Client: The target is an ABC transporter, and this sequence may be one domain of it: MGNILEIKDLSKNFKGLKAVDGVSFAVEEGGITGLIGSNGAGKTTVFNMISGVFPPTAGHIIYKNKEITGMKPYHYTSMGIARTFQIMKPLASMSVLDNVASGALYGRKKYKSVKEAKEYAEEILHFTGLYERKDWLPGEMGTPFKKRLELARALATDPDMLLLDEVMAGLNPTETDEAVELIRKINENGTTILLIEHVMRAVANLCQKVVVMHHGEKITEGTPEMVMNDPYVIEIYLGKEEH
The starting binder is a nanobody, numbered sequentially along the chain shown: QVQLQESGGGLVAAGGSLRLSCAASGNTDRIRITGWYRQAPGKERELVASIFSSGLANYADSVKGRFTISRDNAKNTVYLAMASLKPEDTAVYYCAAARLGDYGFGELGPDDYDYWGQGTQVTVSS
Every structure and every outcome discussed here is computed, not measured, so all talk of binding is prediction. Take the first design, with two mutations, Ser53 to Arg and Asp102 to Phe. Is binding to the target enhanced?

Consultant: No, it is predicted to be greatly diminished, so the starting design remains the current lead. Ser53, in the binder's CDR2, hydrogen-bonds to target Glu123, while Asp102, in CDR3, only grazes target Tyr131. With both changed, the model finds no placement it trusts, so the new side chains' contacts can't be read. Arginine's charge ought to suit Glu123, so the contacts don't explain the loss, and neither mutation can be singled out.

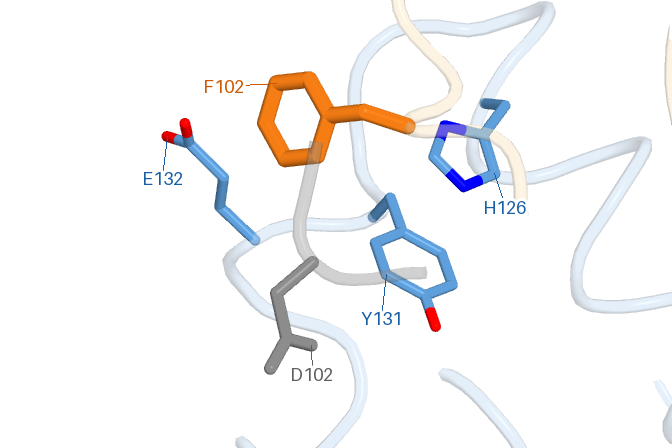
Binder Asp102 to Phe, old side chain gray and new one orange, laid onto the earlier design's pose near target His126, Tyr131 and Glu132 in blue. Dashes in these pictures mark polar contacts in a single prediction; some don't hold up in repeat predictions, and the text doesn't count them.

Client: Next, Phe52 to Val with Gly101 to Phe. How is the favourability of binding affected?

Consultant: It goes down sharply, by prediction, and the lead is unchanged. In CDR2, Phe52 lies against target Glu123, His126 and Phe127. In CDR3, Gly101 uses its backbone to hydrogen-bond to His126. The variant has no dependable modelled pose. Valine is smaller and has no aromatic ring, which may leave the contact with His126 and Phe127 poorly filled, but the bulky residue at 101 could be equally to blame.

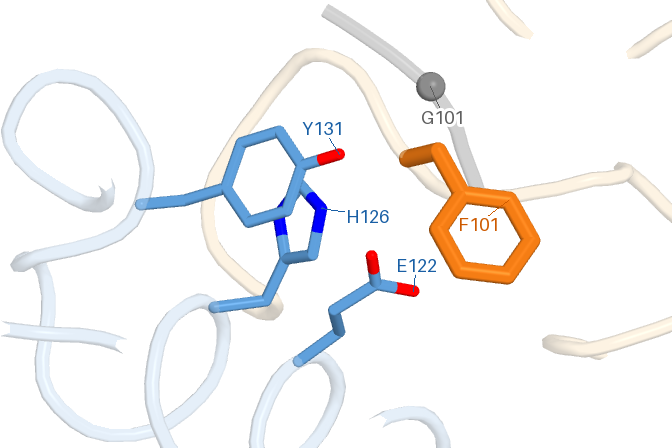
Binder Gly101 to Phe, laid onto the earlier design's pose, with target Glu122, His126 and Tyr131.

Client: I only have budget for variants that improve binding. Does Arg32 to Lys plus Ala57 to Thr qualify?

Consultant: It doesn't; predicted binding goes down by a wide margin, and the lead stands. Arg32, in CDR1, forms salt bridges with target Glu119 and Glu122 and also rests on Glu119. Ala57, in CDR2, makes a backbone hydrogen bond to target Asn189. Neither set of contacts can be confirmed in the variant. Lysine keeps the positive charge, so charge alone can't account for the drop; arginine's larger, flatter charged group may matter, though the threonine may share the blame.

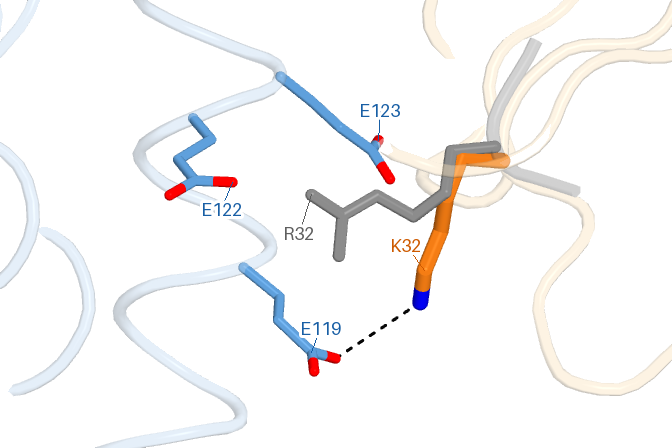
Binder Arg32 to Lys, with target Glu119, Glu122 and Glu123.

Client: Now a single mutation, Phe52 to Tyr. Any binding penalty?

Consultant: None; it's a predicted bonus, and this design becomes the current lead. Tyr52 keeps all of phenylalanine's packing on target Glu123, His126 and Phe127. Its side chain adds hydrogen bonds to His126 and to the backbone of Phe127. Nearby, binder Leu56 also comes to rest on Asn189. The likely reason is that tyrosine keeps the aromatic ring and adds a polar hydroxyl.

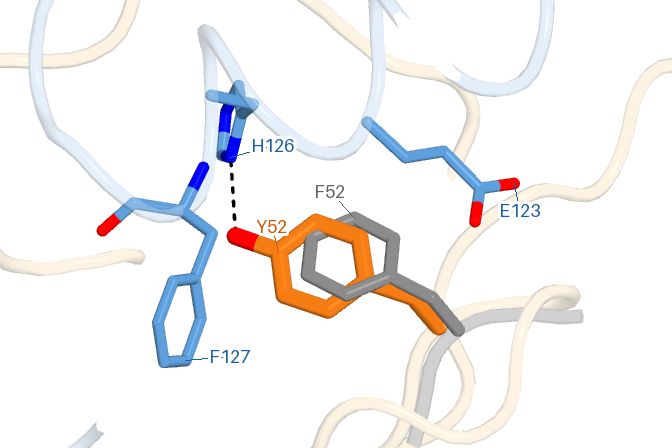
Binder Phe52 to Tyr, with target Glu123, His126 and Phe127.

Client: On top of that lead, Ser53 to Thr and Glu107 to Gln. Is this variant the better binder?

Consultant: Yes, predicted better, and it takes over as the current lead. In the previous lead, Ser53 has only a marginal contact with target Glu123; Thr53 hydrogen-bonds to it. Leu56 also packs on target Ile124. Residue 107, in CDR3, has no lasting target contact before or after. The visible gain is therefore at 53, where a small polar side chain seems to suit the glutamate, but the two mutations were not separated.

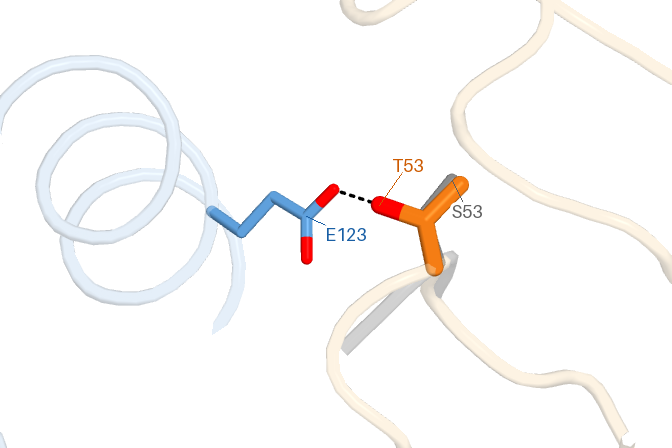
Binder Ser53 to Thr, with target Glu123.

Client: What about Thr53 to Tyr with Ser54 to Asn? Is binding enhanced?

Consultant: No, it is expected to be much diminished, and the lead holds. Thr53 gives up a position where it hydrogen-bonds to target Glu123. Its neighbour Ser54 packs on target Tyr120 and bonds to Glu123 through both backbone and side chain. The prediction can't place the variant reliably. Tyrosine's size may be too much for this close contact, but asparagine changed at the same time.

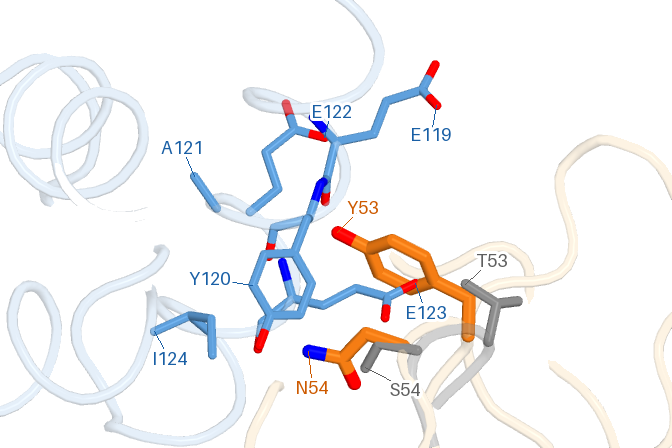
Binder Thr53 to Tyr and Ser54 to Asn, laid onto the earlier design's pose, with target residues 119 to 124.

Client: Tyr52 to Phe, together with Gly106 to Asn. How does favourability respond?

Consultant: It goes down, with a large predicted loss, so the lead is retained. Phe52 still packs on target Glu123, His126 and Phe127, but both side-chain hydrogen bonds are gone. In CDR3, Gly106 loses a backbone-to-backbone hydrogen bond with His126. Further away, Arg32 loses its salt bridge with Glu122, and Leu100 its packing on Tyr131. Losing the hydroxyl probably hurts, as the earlier gain from tyrosine suggests, but its share can't be separated from that of residue 106.

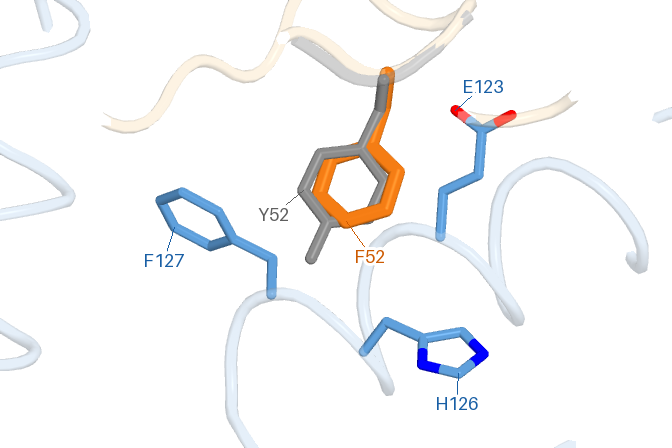
Binder Tyr52 to Phe, with target Glu123, His126 and Phe127.

Client: Does Thr53 to Arg with Leu108 to Ile qualify for a budget reserved for improvements?

Consultant: It doesn't; binding is predicted to be about flat, and the lead is kept. Arg53 makes only slight contact with target Glu123, where Thr53 has a hydrogen bond. Residue 108, in CDR3, has no steady target contact in either form. The contacts don't show what offsets the lost bond. Arginine looks tolerable here, but its opposite charge to Glu123 brings no visible benefit.

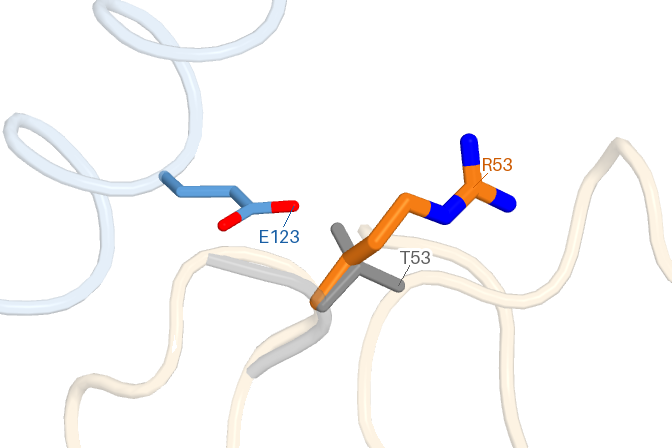
Binder Thr53 to Arg, with target Glu123.

Client: Any penalty from Ser54 to Asn combined with Phe105 to Met?

Consultant: Yes, a heavy one in the prediction, so the lead doesn't move. Ser54 has its packing on target Tyr120 and its paired hydrogen bonds to Glu123. Phe105, in CDR3, packs on target Arg148 and Glu178, and its backbone hydrogen-bonds to Lys185. No credible pose survives the swap. Methionine is greasy but not aromatic, which may matter beside Arg148, yet asparagine at 54 is an equally possible cause.

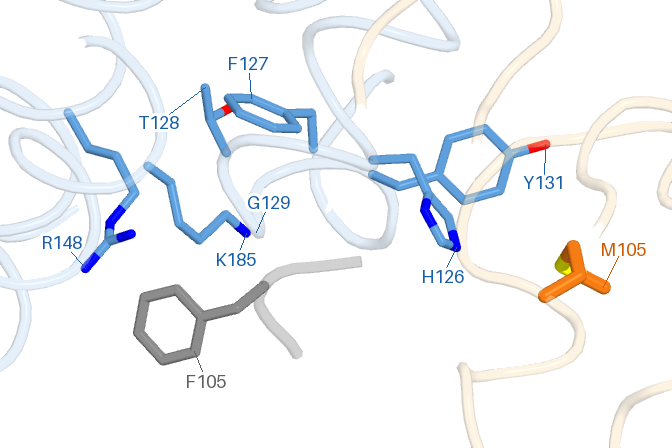
Binder Phe105 to Met, laid onto the earlier design's pose, with target His126, Phe127, Thr128, Gly129, Tyr131, Arg148 and Lys185.

Client: Asp102 to Pro, on its own. Is it the better binder?

Consultant: No, predicted far worse, and the lead remains. In the current lead, Asp102 packs against target Glu132, an unpromising pairing of two acids. Even so, replacing it leaves the model without a convincing pose. Only this mutation was made, so the predicted loss belongs to it, but the contacts don't explain why it is so large.

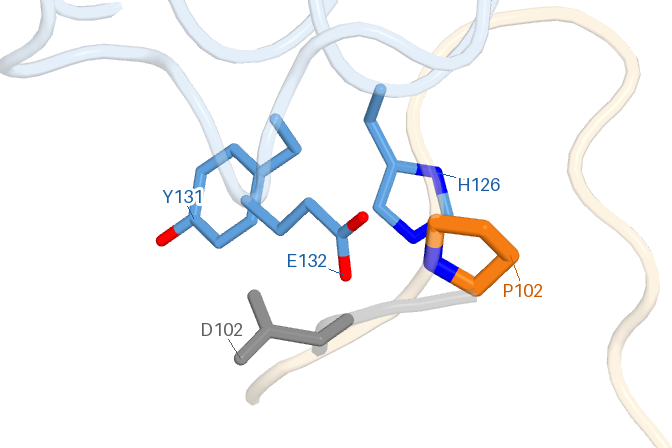
Binder Asp102 to Pro, laid onto the earlier design's pose, with target His126, Tyr131 and Glu132.

Client: Then a milder change at that site, Asp102 to Glu, with Phe105 to Leu. Is binding enhanced?

Consultant: No, it is markedly diminished by prediction, and the lead survives. Glutamate keeps the negative charge facing target Glu132. Leucine replaces the ring that packs on Arg148 and Glu178. The modelled complex is again too uncertain to read. Loss of the aromatic ring at 105 is a plausible reason, but residue 102 changed too.

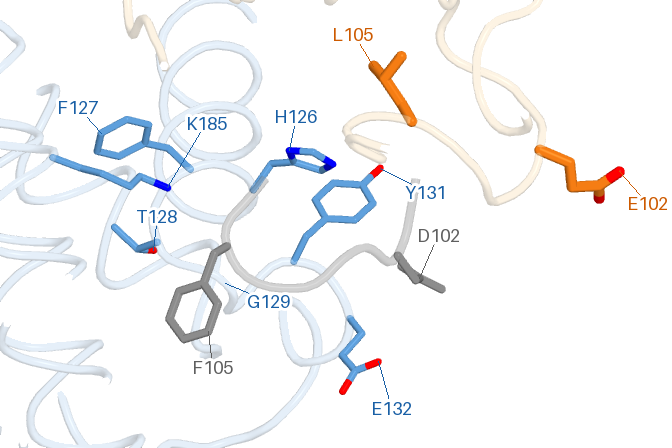
Binder Asp102 to Glu and Phe105 to Leu, laid onto the earlier design's pose, with target His126, Phe127, Thr128, Gly129, Tyr131, Glu132 and Lys185.

Client: Tyr52 to Lys and Tyr103 to Ile. What happens to favourability?

Consultant: It goes down steeply in the prediction; the lead is untouched. Tyr52 contributes packing on target Glu123, His126 and Phe127 plus two side-chain hydrogen bonds. Tyr103, in CDR3, packs on His126. The variant yields no pose worth trusting. Both mutations remove an aromatic ring near His126, which may be the problem, though the blame can't be divided.

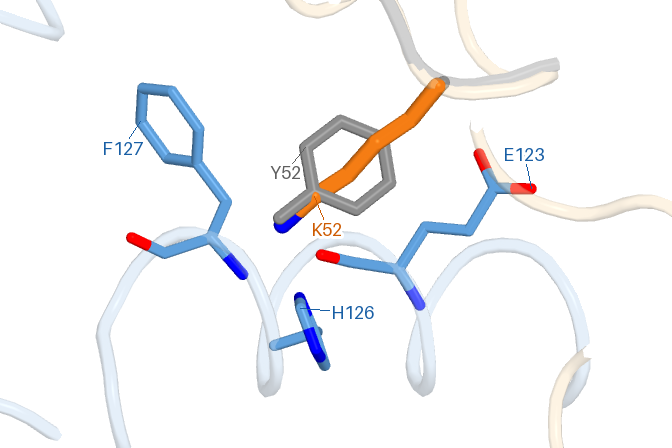
Binder Tyr52 to Lys, laid onto the earlier design's pose, with target Glu123, His126 and Phe127.

Client: Does Ser54 to Ile with Gly55 to Pro earn a place in the budget?

Consultant: It qualifies; predicted binding goes up, and this is the new current lead. Ile54 gives up serine's side-chain hydrogen bond to target Glu123 but keeps the backbone one, and it packs on Tyr120, Glu123 and Ile124. Thr53 adds a backbone hydrogen bond to Glu123 and packs on it, while Leu56 lets go of Ile124. Pro55 touches Lys109 and Asn189 only lightly. A greasy side chain probably suits Tyr120 and Ile124, although proline's part is unknown.

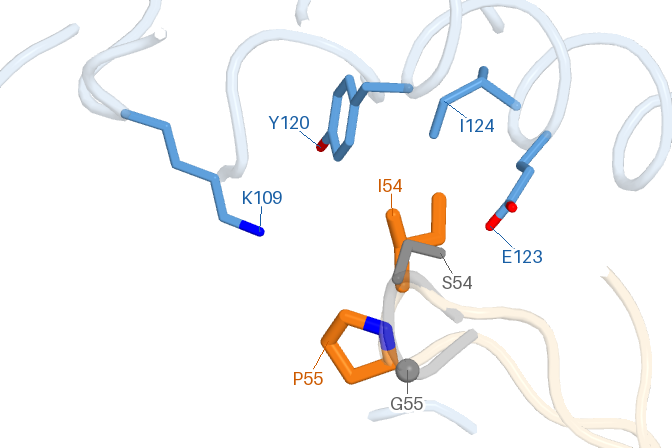
Binder Ser54 to Ile and Gly55 to Pro, with target Lys109, Tyr120, Glu123 and Ile124.

Client: With that lead, any penalty from Asp102 to Pro and Leu108 to Pro?

Consultant: None, and no bonus either: predicted binding is about level, so the lead stays. Pro102 packs on target Glu132, where Asp102 makes only faint contact with Tyr131 and Glu132. Residue 108 hardly meets His126 in either form. Proline at 102 alone fared badly on an earlier lead. Whether the new CDR2 or the second proline makes it tolerable here is unresolved.

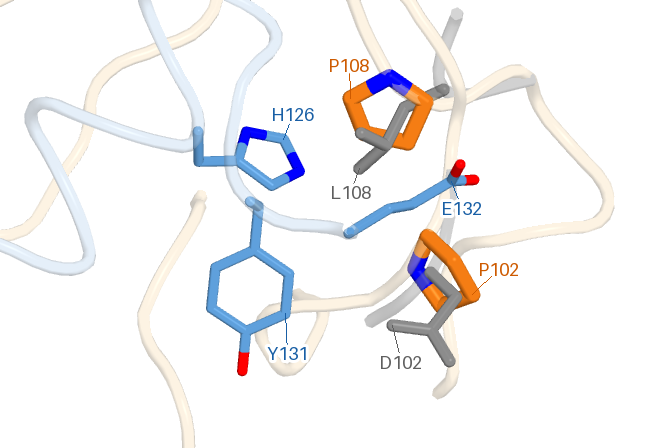
Binder Asp102 to Pro and Leu108 to Pro, with target His126, Tyr131 and Glu132.

Client: And Tyr52 to Phe with Leu100 to Pro: the better binder?

Consultant: No, predicted much worse, and the lead is not replaced. Phe52 keeps its packing but again loses the hydrogen bonds to His126 and the Phe127 backbone. Pro100, in CDR3, loses leucine's packing on target Glu122, His126 and Tyr131. The whole pose shifts: Arg32 trades its salt bridge with Glu122 for one with Glu119, and Phe105 moves onto Glu123. Lost polar contacts at 52 and lost greasy contact at 100 may both contribute.

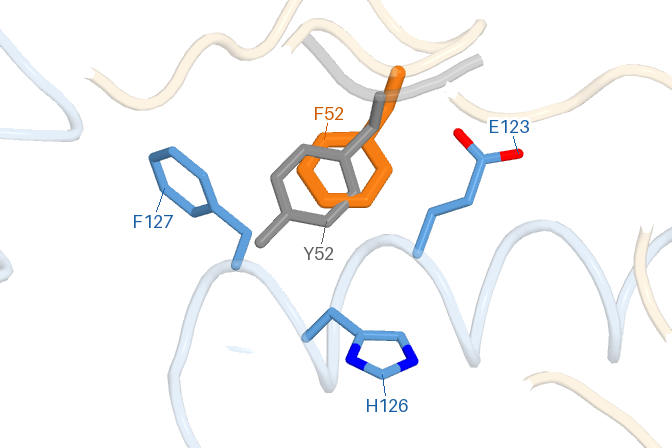
Binder Tyr52 to Phe, with target Glu123, His126 and Phe127.

Client: Which design ends up best overall?

Consultant: The one carrying Tyr52, Thr53, Ile54, Pro55 and Gln107. It is predicted to bind far better than the starting design, with a confidently modelled interface. Its sequence is: QVQLQESGGGLVAAGGSLRLSCAASGNTDRIRITGWYRQAPGKERELVASIYTIPLANYADSVKGRFTISRDNAKNTVYLAMASLKPEDTAVYYCAAARLGDYGFGQLGPDDYDYWGQGTQVTVSS

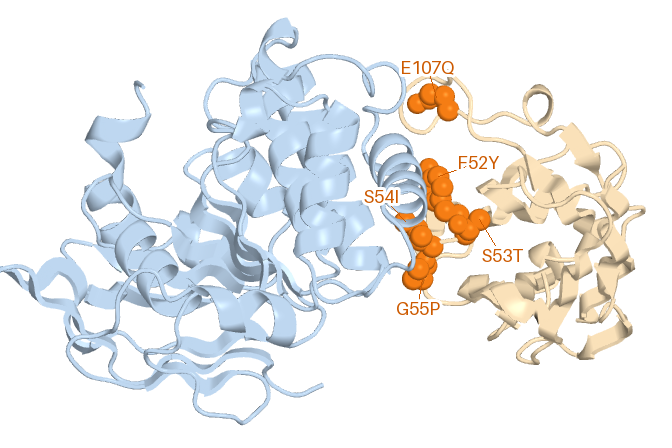
The whole final complex, target pale blue and binder pale orange, with side chains that differ from the start as orange spheres.

Client: So what does this target want from a binder?

Consultant: The predictions favor a CDR2 built around the target's 120 to 127 helix. Position 52 wants an aromatic ring with a hydroxyl: tyrosine beat phenylalanine in a clean comparison. Position 53 favors small and polar; arginine was level in one pairing, and tyrosine failed in another. Position 54 seems to welcome a greasy side chain, tested only alongside Pro55, while asparagine failed in both its pairings.

Around that core, keep Arg32 for the acidic Glu122 and Glu123, Leu100 for packing on Glu122, His126 and Tyr131, and Tyr103 for His126. Replacements there failed, but always with a second mutation. Lys64, which pairs with Glu188, and Asn58, which bonds to Lys185, were never varied, so keeping them is the cautious choice.

Avoid stripping the ring or hydroxyl from 52, and be wary of changing Gly101, Gly106 or Phe105, whose replacements all came in losing pairs. Treat proline at 102 as dependent on its surroundings.